# A nanobody at the active site of thioredoxin

A bulky tryptophan sits just ahead of the redox-active cysteine pair in thioredoxin from Eleusine coracana subsp. coracana, the target of this nanobody. Every structure here is a model, and every gain, loss or tie is estimated by computation, not measured.

Target sequence: MLRISFRASVMAAGIADEKKPAVFYYTAVWCGPCRAIAPVISKLSDMYPSIPVYKVDIDMDGLGSKLGPLKIFSVPTFHFYHKGEKASEVVGADVKKLEAAMENLHK

Starting nanobody: QVKLQQSGGGLVQPGGSLRLSCAASESLDNLIKAGWYRQAPGNQRELVATITNDGILNYADSVKGRFTISRDNAKNTVYLQMNNLEPGDTAVYYCNLIVLEGTSRYVFYWGQGTQVTVSS

This is the structural model for those sequences.
Amino acid sequence: MLRISFRASVMAAGIADEKKPAVFYYTAVWCGPCRAIAPVISKLSDMYPSIPVYKVDIDMDGLGSKLGPLKIFSVPTFHFYHKGEKASEVVGADVKKLEAAMENLHK
Amino acid sequence: QVKLQQSGGGLVQPGGSLRLSCAASESLDNLIKAGWYRQAPGNQRELVATITNDGILNYADSVKGRFTISRDNAKNTVYLQMNNLEPGDTAVYYCNLIVLEGTSRYVFYWGQGTQVTVSS
Repeated sequence: MLRISFRASVMAAGIADEKKPAVFYYTAVWCGPCRAIAPVISKLSDMYPSIPVYKVDIDMDGLGSKLGPLKIFSVPTFHFYHKGEKASEVVGADVKKLEAAMENLHK
Repeated sequence: QVKLQQSGGGLVQPGGSLRLSCAASESLDNLIKAGWYRQAPGNQRELVATITNDGILNYADSVKGRFTISRDNAKNTVYLQMNNLEPGDTAVYYCNLIVLEGTSRYVFYWGQGTQVTVSS
């Protein structure tokens, strides 16, 4: 299930839940490629309901200072967490890589 | 890959002015947003000003009325004019450009940083 977050505290909560996989999807309203891949990530979220997907708008309150430390250098960017660690990432609107990364995280 | 070269910082007395420049190695045609951020010792990097490709401006409350962001597409350069500088403006200033690369993503480019020191 796709979950929407616009605050830095959700990013911290995702890290704090080390027992569950999670996906953080970094996006922006003005980002055309982000809008283009949104249906794909939504479908994948429904396909893998045990894996929460957090949609994080990079322009929201207080988040800008945290993008560097989180190594987010572009949008769309997907970070895949397993056991509290970043296991992989997908950078850009790449459907095949996104599908593969979700399947690998589910395994 | 876009490279950013910053210039224009330095030491200035309170009430003085400085103009920061951020020159891009490539055309700004694919730029969606440019900005200036600053980081004082012991603090997180904070937003100072942004300008979108369609000219929408945003300023931090602490600099509104004193600082002006602008861009010159012919020179591939973004500027920050800083007037009536105060000791609290002392920081390293970073320019940021957000640029569409290919058709798949917007990439965040950062300048190397420029020290601004406001001291008597």

Residues are numbered sequentially along each chain, not by an antibody scheme. Mutations are always in the binder, and each design is made from and compared with the best so far, called the parent.

## Around the tryptophan

Problem: Binder I32, in CDR1, rests against that tryptophan, target W30. What does I to H at position 32 do?

Solution: It is predicted to strengthen binding, and this design becomes the parent. Histidine still lies against W30, where its flat ring may suit the indole better than a branched chain does. The gain comes even though binder K33 loses its salt bridge to target D59 and binder V107 leaves target S74.

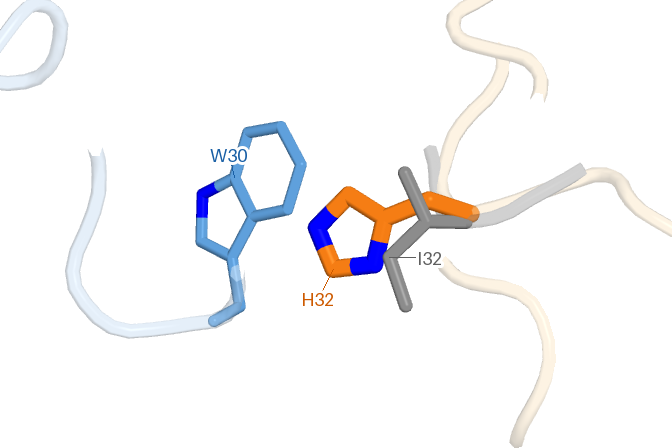
I to H at position 32 beside target W30, with the old side chain gray, the new one orange and target residues blue. Here and below, any dashes link polar atoms that lie close in one sampled model; the text goes by what most predictions agree on, which may be fewer bonds.

Problem: Binder H32 touches target W30, while R105 in CDR3 lies against target V91 and G92. How does H to M at position 32 fare together with R to F at position 105?

Solution: The design ranks far lower, and the parent stays. The model cannot place the nanobody with confidence, so there are no reliable contacts to show which mutation is responsible.

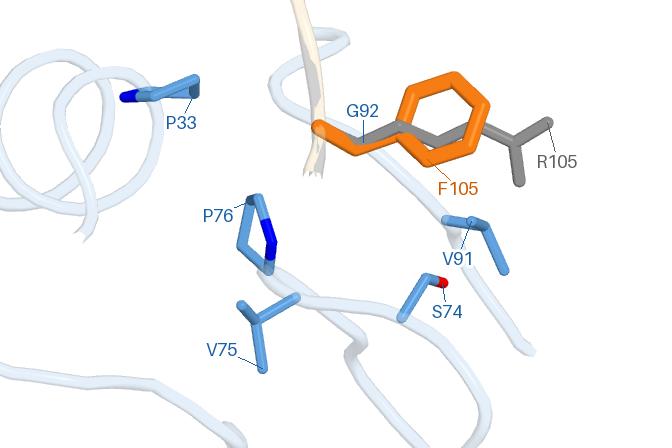
R to F at position 105, with target S74, V91 and G92.

## CDR3 along the target's loops

Problem: Near R105, binder F108 nestles among target I58, I72, F73, S74 and V75 and forms a backbone hydrogen bond with F73. What follows from R to G at position 105 plus F to Y at position 108?

Solution: Computed binding goes down sharply, and no dependable pose emerges. Glycine may loosen the loop, or tyrosine's hydroxyl may fit poorly in a largely hydrophobic patch; this pair cannot separate the two.

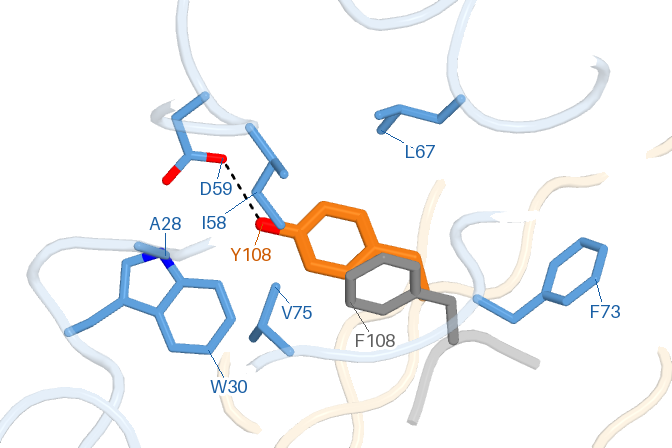
F to Y at position 108, with target W30, I58, F73 and V75.

Problem: In CDR3, I98 touches target W30, and S104 bonds backbone to backbone with target A93. What is the effect of I to L at position 98 with S to P at position 104?

Solution: The design scores far below the parent. Leucine still meets W30, and proline keeps the backbone bond while touching target P33 and A93. Binder T103 and R105 also gain contacts, but H32 leaves W30 and framework Q44 leaves target S65. A stiffer loop may seat the nanobody differently, though neither mutation is tested alone.

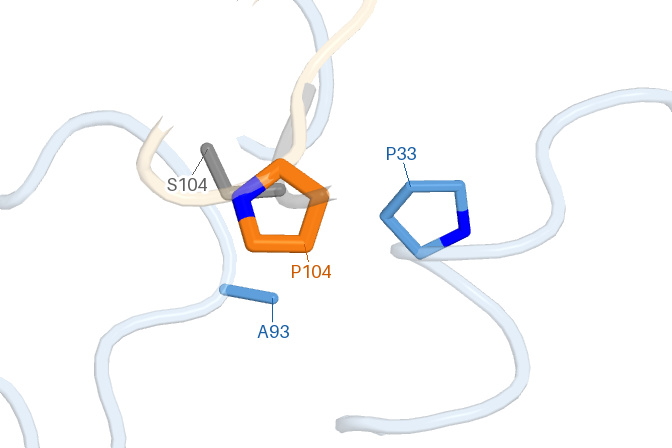
S to P at position 104, with target P33 and A93.

Problem: Binder L100 touches target P33. Binder Y106 covers target W30, C31 and P33 and makes a backbone hydrogen bond with V75. What happens with L to I at position 100 and Y to L at position 106?

Solution: The modelled interaction gets much weaker, and the pose shifts. Both new residues meet W30, and L106 moves to target I58 and F73, bonding with the F73 backbone. Binder H32 and K33 reach target D59, but I98 loses W30 and S104 loses its bond to A93. CDR3 appears to have slipped out of register.

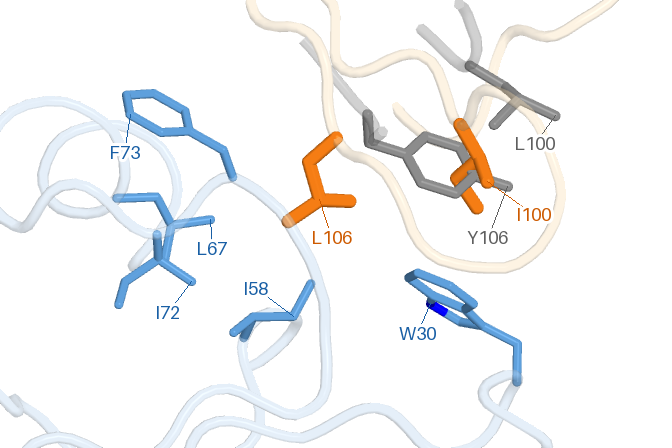
Y to L at position 106 and L to I at position 100, with the old binder laid onto the new pose near target W30, I58 and F73.

Problem: Binder R105 lies on target V91 and G92, and Y106 on W30, C31 and P33. How does R to Q at position 105 with Y to A at position 106 compare?

Solution: It ranks lower. Glutamine hydrogen-bonds to target S74 instead, while alanine keeps W30 and the V75 backbone bond but cannot reach C31 or P33. Binder V107 and F108 gain contacts that apparently do not make up for the lost coverage.

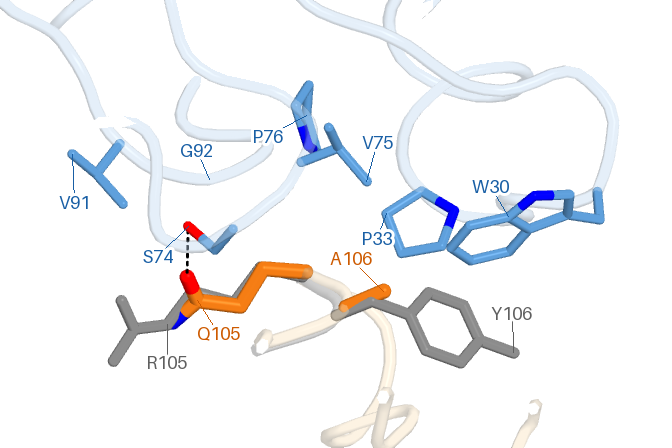
Y to A at position 106 and R to Q at position 105, with target W30, P33, S74 and V91.

Problem: Binder K33, in CDR1, only grazes target D59, and S104 holds the backbone of target A93. What comes of K to D at position 33 and S to Y at position 104?

Solution: The pair is predicted to weaken binding greatly. Aspartate finds no lasting contact and may be repelled by D59. Tyrosine keeps the A93 bond and touches target G92, which binder R105 loses. Charge, bulk or both could be the cause.

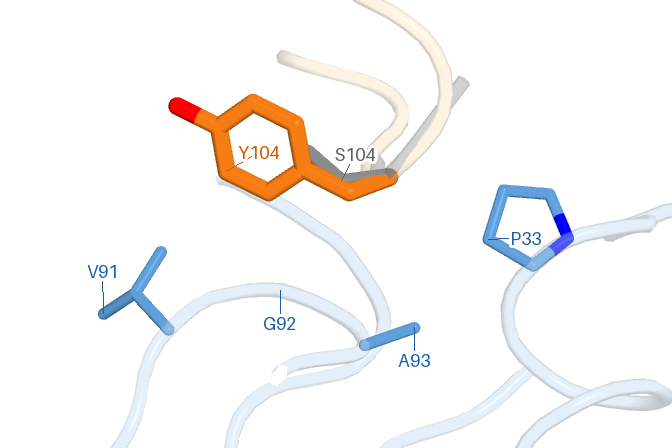
S to Y at position 104, with target P33, V91, G92 and A93.

Problem: Binder I98 and Y106 both lean on target W30. What do I to G at position 98 and Y to F at position 106 do together?

Solution: Computed binding goes down steeply, and the pose becomes uncertain. Glycine plausibly removes support from W30 and makes CDR3 floppier, but the missing tyrosine hydroxyl could matter too.

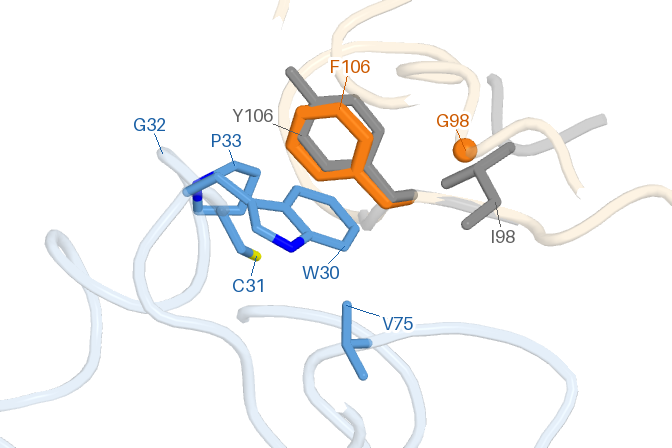
Y to F at position 106 and I to G at position 98, with target W30, C31 and P33.

## The tip of CDR3

Problem: Binder S104 meets target A93 through its backbone. Does S to V at position 104, alone, make a difference?

Solution: The design scores below the parent. The backbone bond survives, so the contacts do not explain the drop. A branched, nonpolar side chain may suit this part of the loop less well than a small polar one.

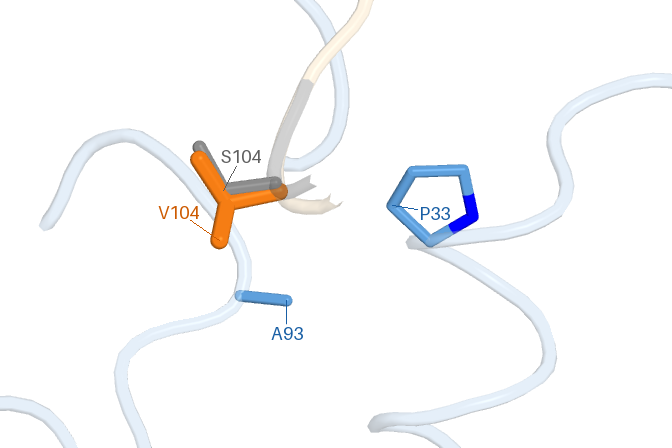
S to V at position 104, with target P33 and A93.

Problem: Next to S104, binder T103 just brushes target P33. What about T to S at position 103 with S to D at position 104?

Solution: The modelled interaction gets stronger, and both mutations join H32 in the new parent. Serine still only brushes P33. Aspartate keeps the backbone bond and also rests against A93, while binder R105 leaves target V91. Short polar residues often suit turns, which may explain the gain, but the credit belongs to the pair.

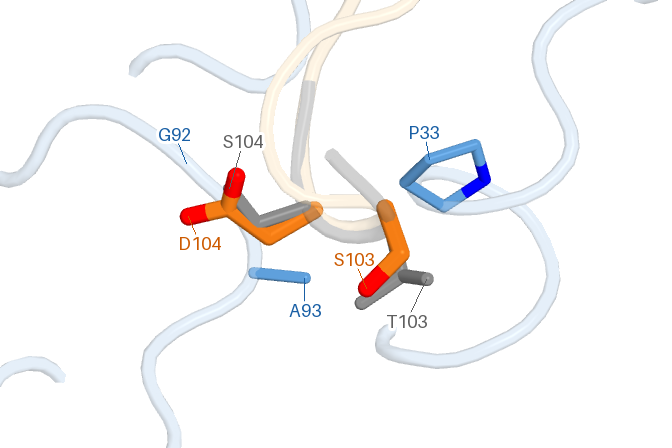
S to D at position 104 and T to S at position 103, with target P33, G92 and A93.

## The tryptophan and its acidic neighbor

Problem: Binder I98 sits against target W30. What does I to V at position 98 change?

Solution: Computed binding stays about level, and the parent keeps isoleucine. Valine also touches W30, so the extra carbon of isoleucine seems to add little.

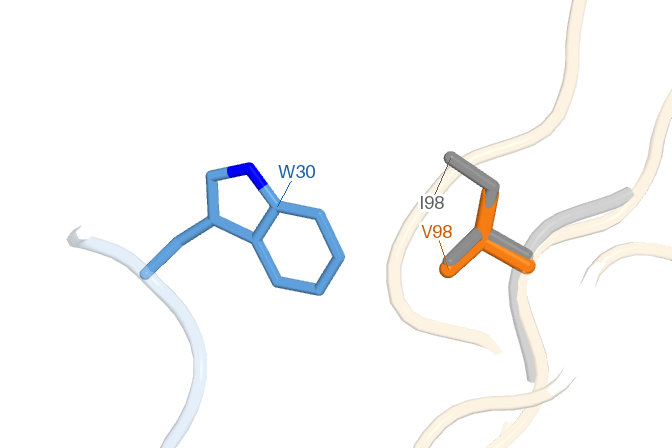
I to V at position 98, beside target W30.

Problem: In this parent, neither K33 nor CDR3 residue E101 has a lasting target contact. How do K to R at position 33 and E to V at position 101 fare?

Solution: The design ranks higher and becomes the parent, carrying both mutations forward. Arginine forms a salt bridge with target D59, perhaps helped by its long reach and broad charged group. Valine stays clear of the target. The bridge is the likelier reason, though an indirect effect of removing glutamate remains possible.

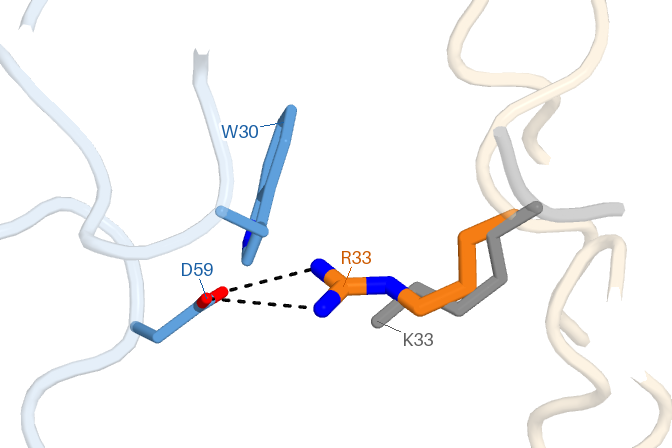
K to R at position 33, with target W30 and D59.

## The aromatic residues of CDR3

Problem: Binder Y106 spans target W30, C31 and P33. What is the result of Y to I at position 106 alone?

Solution: The design scores far below the parent. Isoleucine keeps W30, C31 and the V75 backbone bond and adds packing on V75, but loses P33. Leucine and alanine here also missed P33, which suggests that a ring's reach across the active site matters.

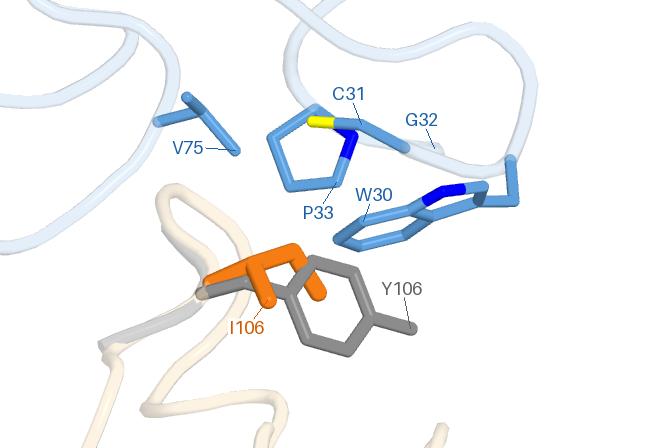
Y to I at position 106, with target W30, C31, P33 and V75.

Problem: Binder H32 meets target W30, and F108 fills the patch around target I58 and F73. What follows from H to V at position 32 with F to H at position 108?

Solution: Computed binding goes down heavily, with no trustworthy placement of the nanobody. A polar ring probably suits that patch poorly, although the lost ring at position 32 may contribute.

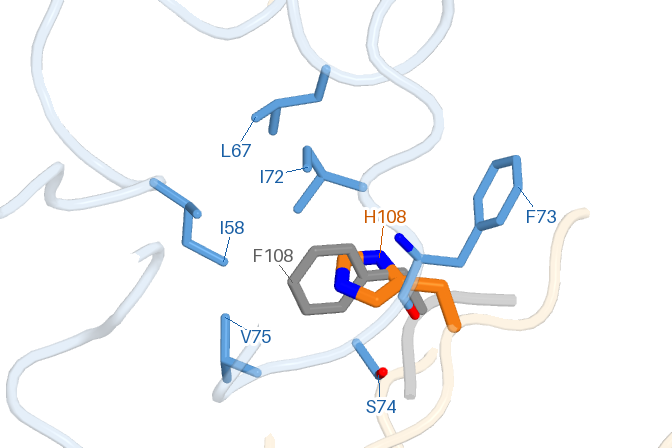
F to H at position 108, with target I58, I72, F73 and V75.

Problem: Binder Y106 covers the active site, and F108 touches target I58 and I72 through V75. How does Y to F at position 106 with F to V at position 108 compare?

Solution: It ranks much lower. F106 reproduces the tyrosine's contacts, whereas V108 retains only its packing and backbone bond with F73. An underfilled patch is the likelier cause, but the pair does not show that F106 is harmless.

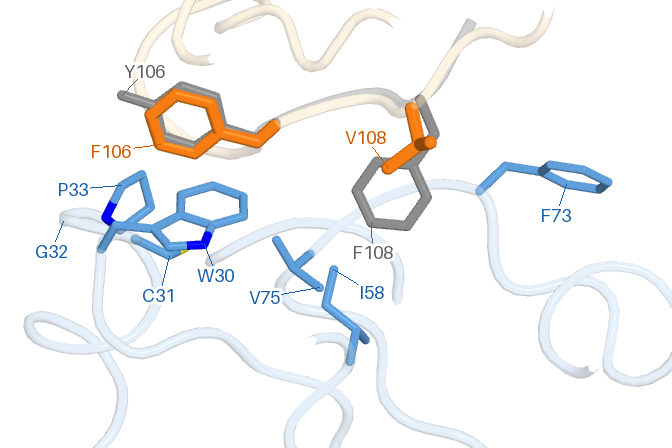
Y to F at position 106 and F to V at position 108, with target W30, P33, I58 and F73.

Problem: Binder F108 still lies among target I58 and I72 through V75. What does F to Y at position 108 do by itself?

Solution: It is predicted to weaken binding severely, so the parent stands. Tyrosine keeps I58, F73 and the backbone bond, but gives up packing on I72, S74 and V75 and touches W30 instead. The hydroxyl seems to displace the ring, which may also explain the earlier design pairing this mutation with G105.

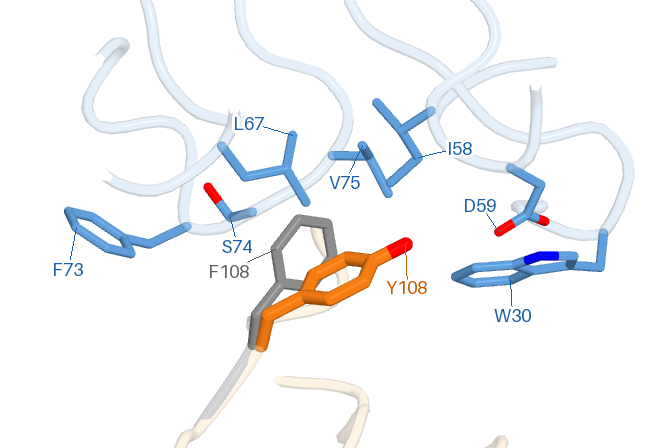
F to Y at position 108, with target W30, I58, F73, S74 and V75.

## The interface as a whole

The best design carries H32, R33, V101, S103 and D104. It scores far above the starting nanobody, and its interface is modelled with confidence.

Final nanobody: QVKLQQSGGGLVQPGGSLRLSCAASESLDNLHRAGWYRQAPGNQRELVATITNDGILNYADSVKGRFTISRDNAKNTVYLQMNNLEPGDTAVYYCNLIVLVGSDRYVFYWGQGTQVTVSS

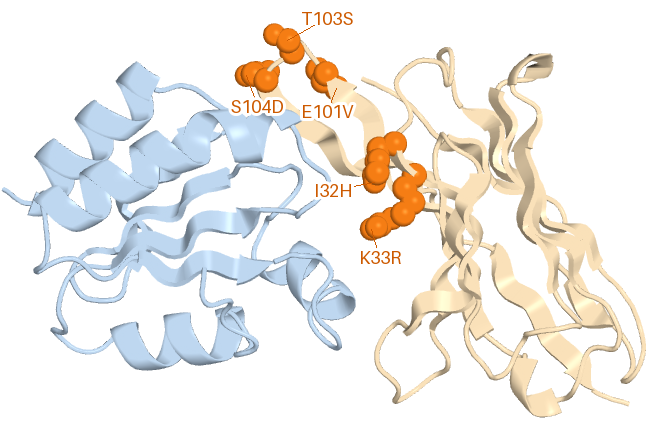
The final complex, with the target pale blue, the binder pale orange and side chains that differ from the start as orange spheres.

The predictions favor a CDR3 that forms backbone hydrogen bonds with target F73, V75 and A93 and presents two aromatic side chains. Tyrosine at binder position 106 spans target W30, C31 and P33, and phenylalanine at 108 fills the hydrophobic patch around I58 and F73. Target W30 is further flanked by histidine at 32 and isoleucine or valine at 98. Arginine at 33 opposite target D59, and short polar residues at 103 and 104, are favored as parts of paired mutations.

The predictions argue against nonaromatic residues at 106, a smaller or more polar side chain at 108, and valine at 104. With less certainty, since each comes only alongside another mutation, they also disfavor an acid at 33, proline or tyrosine at 104, glycine at 98 and replacing R105.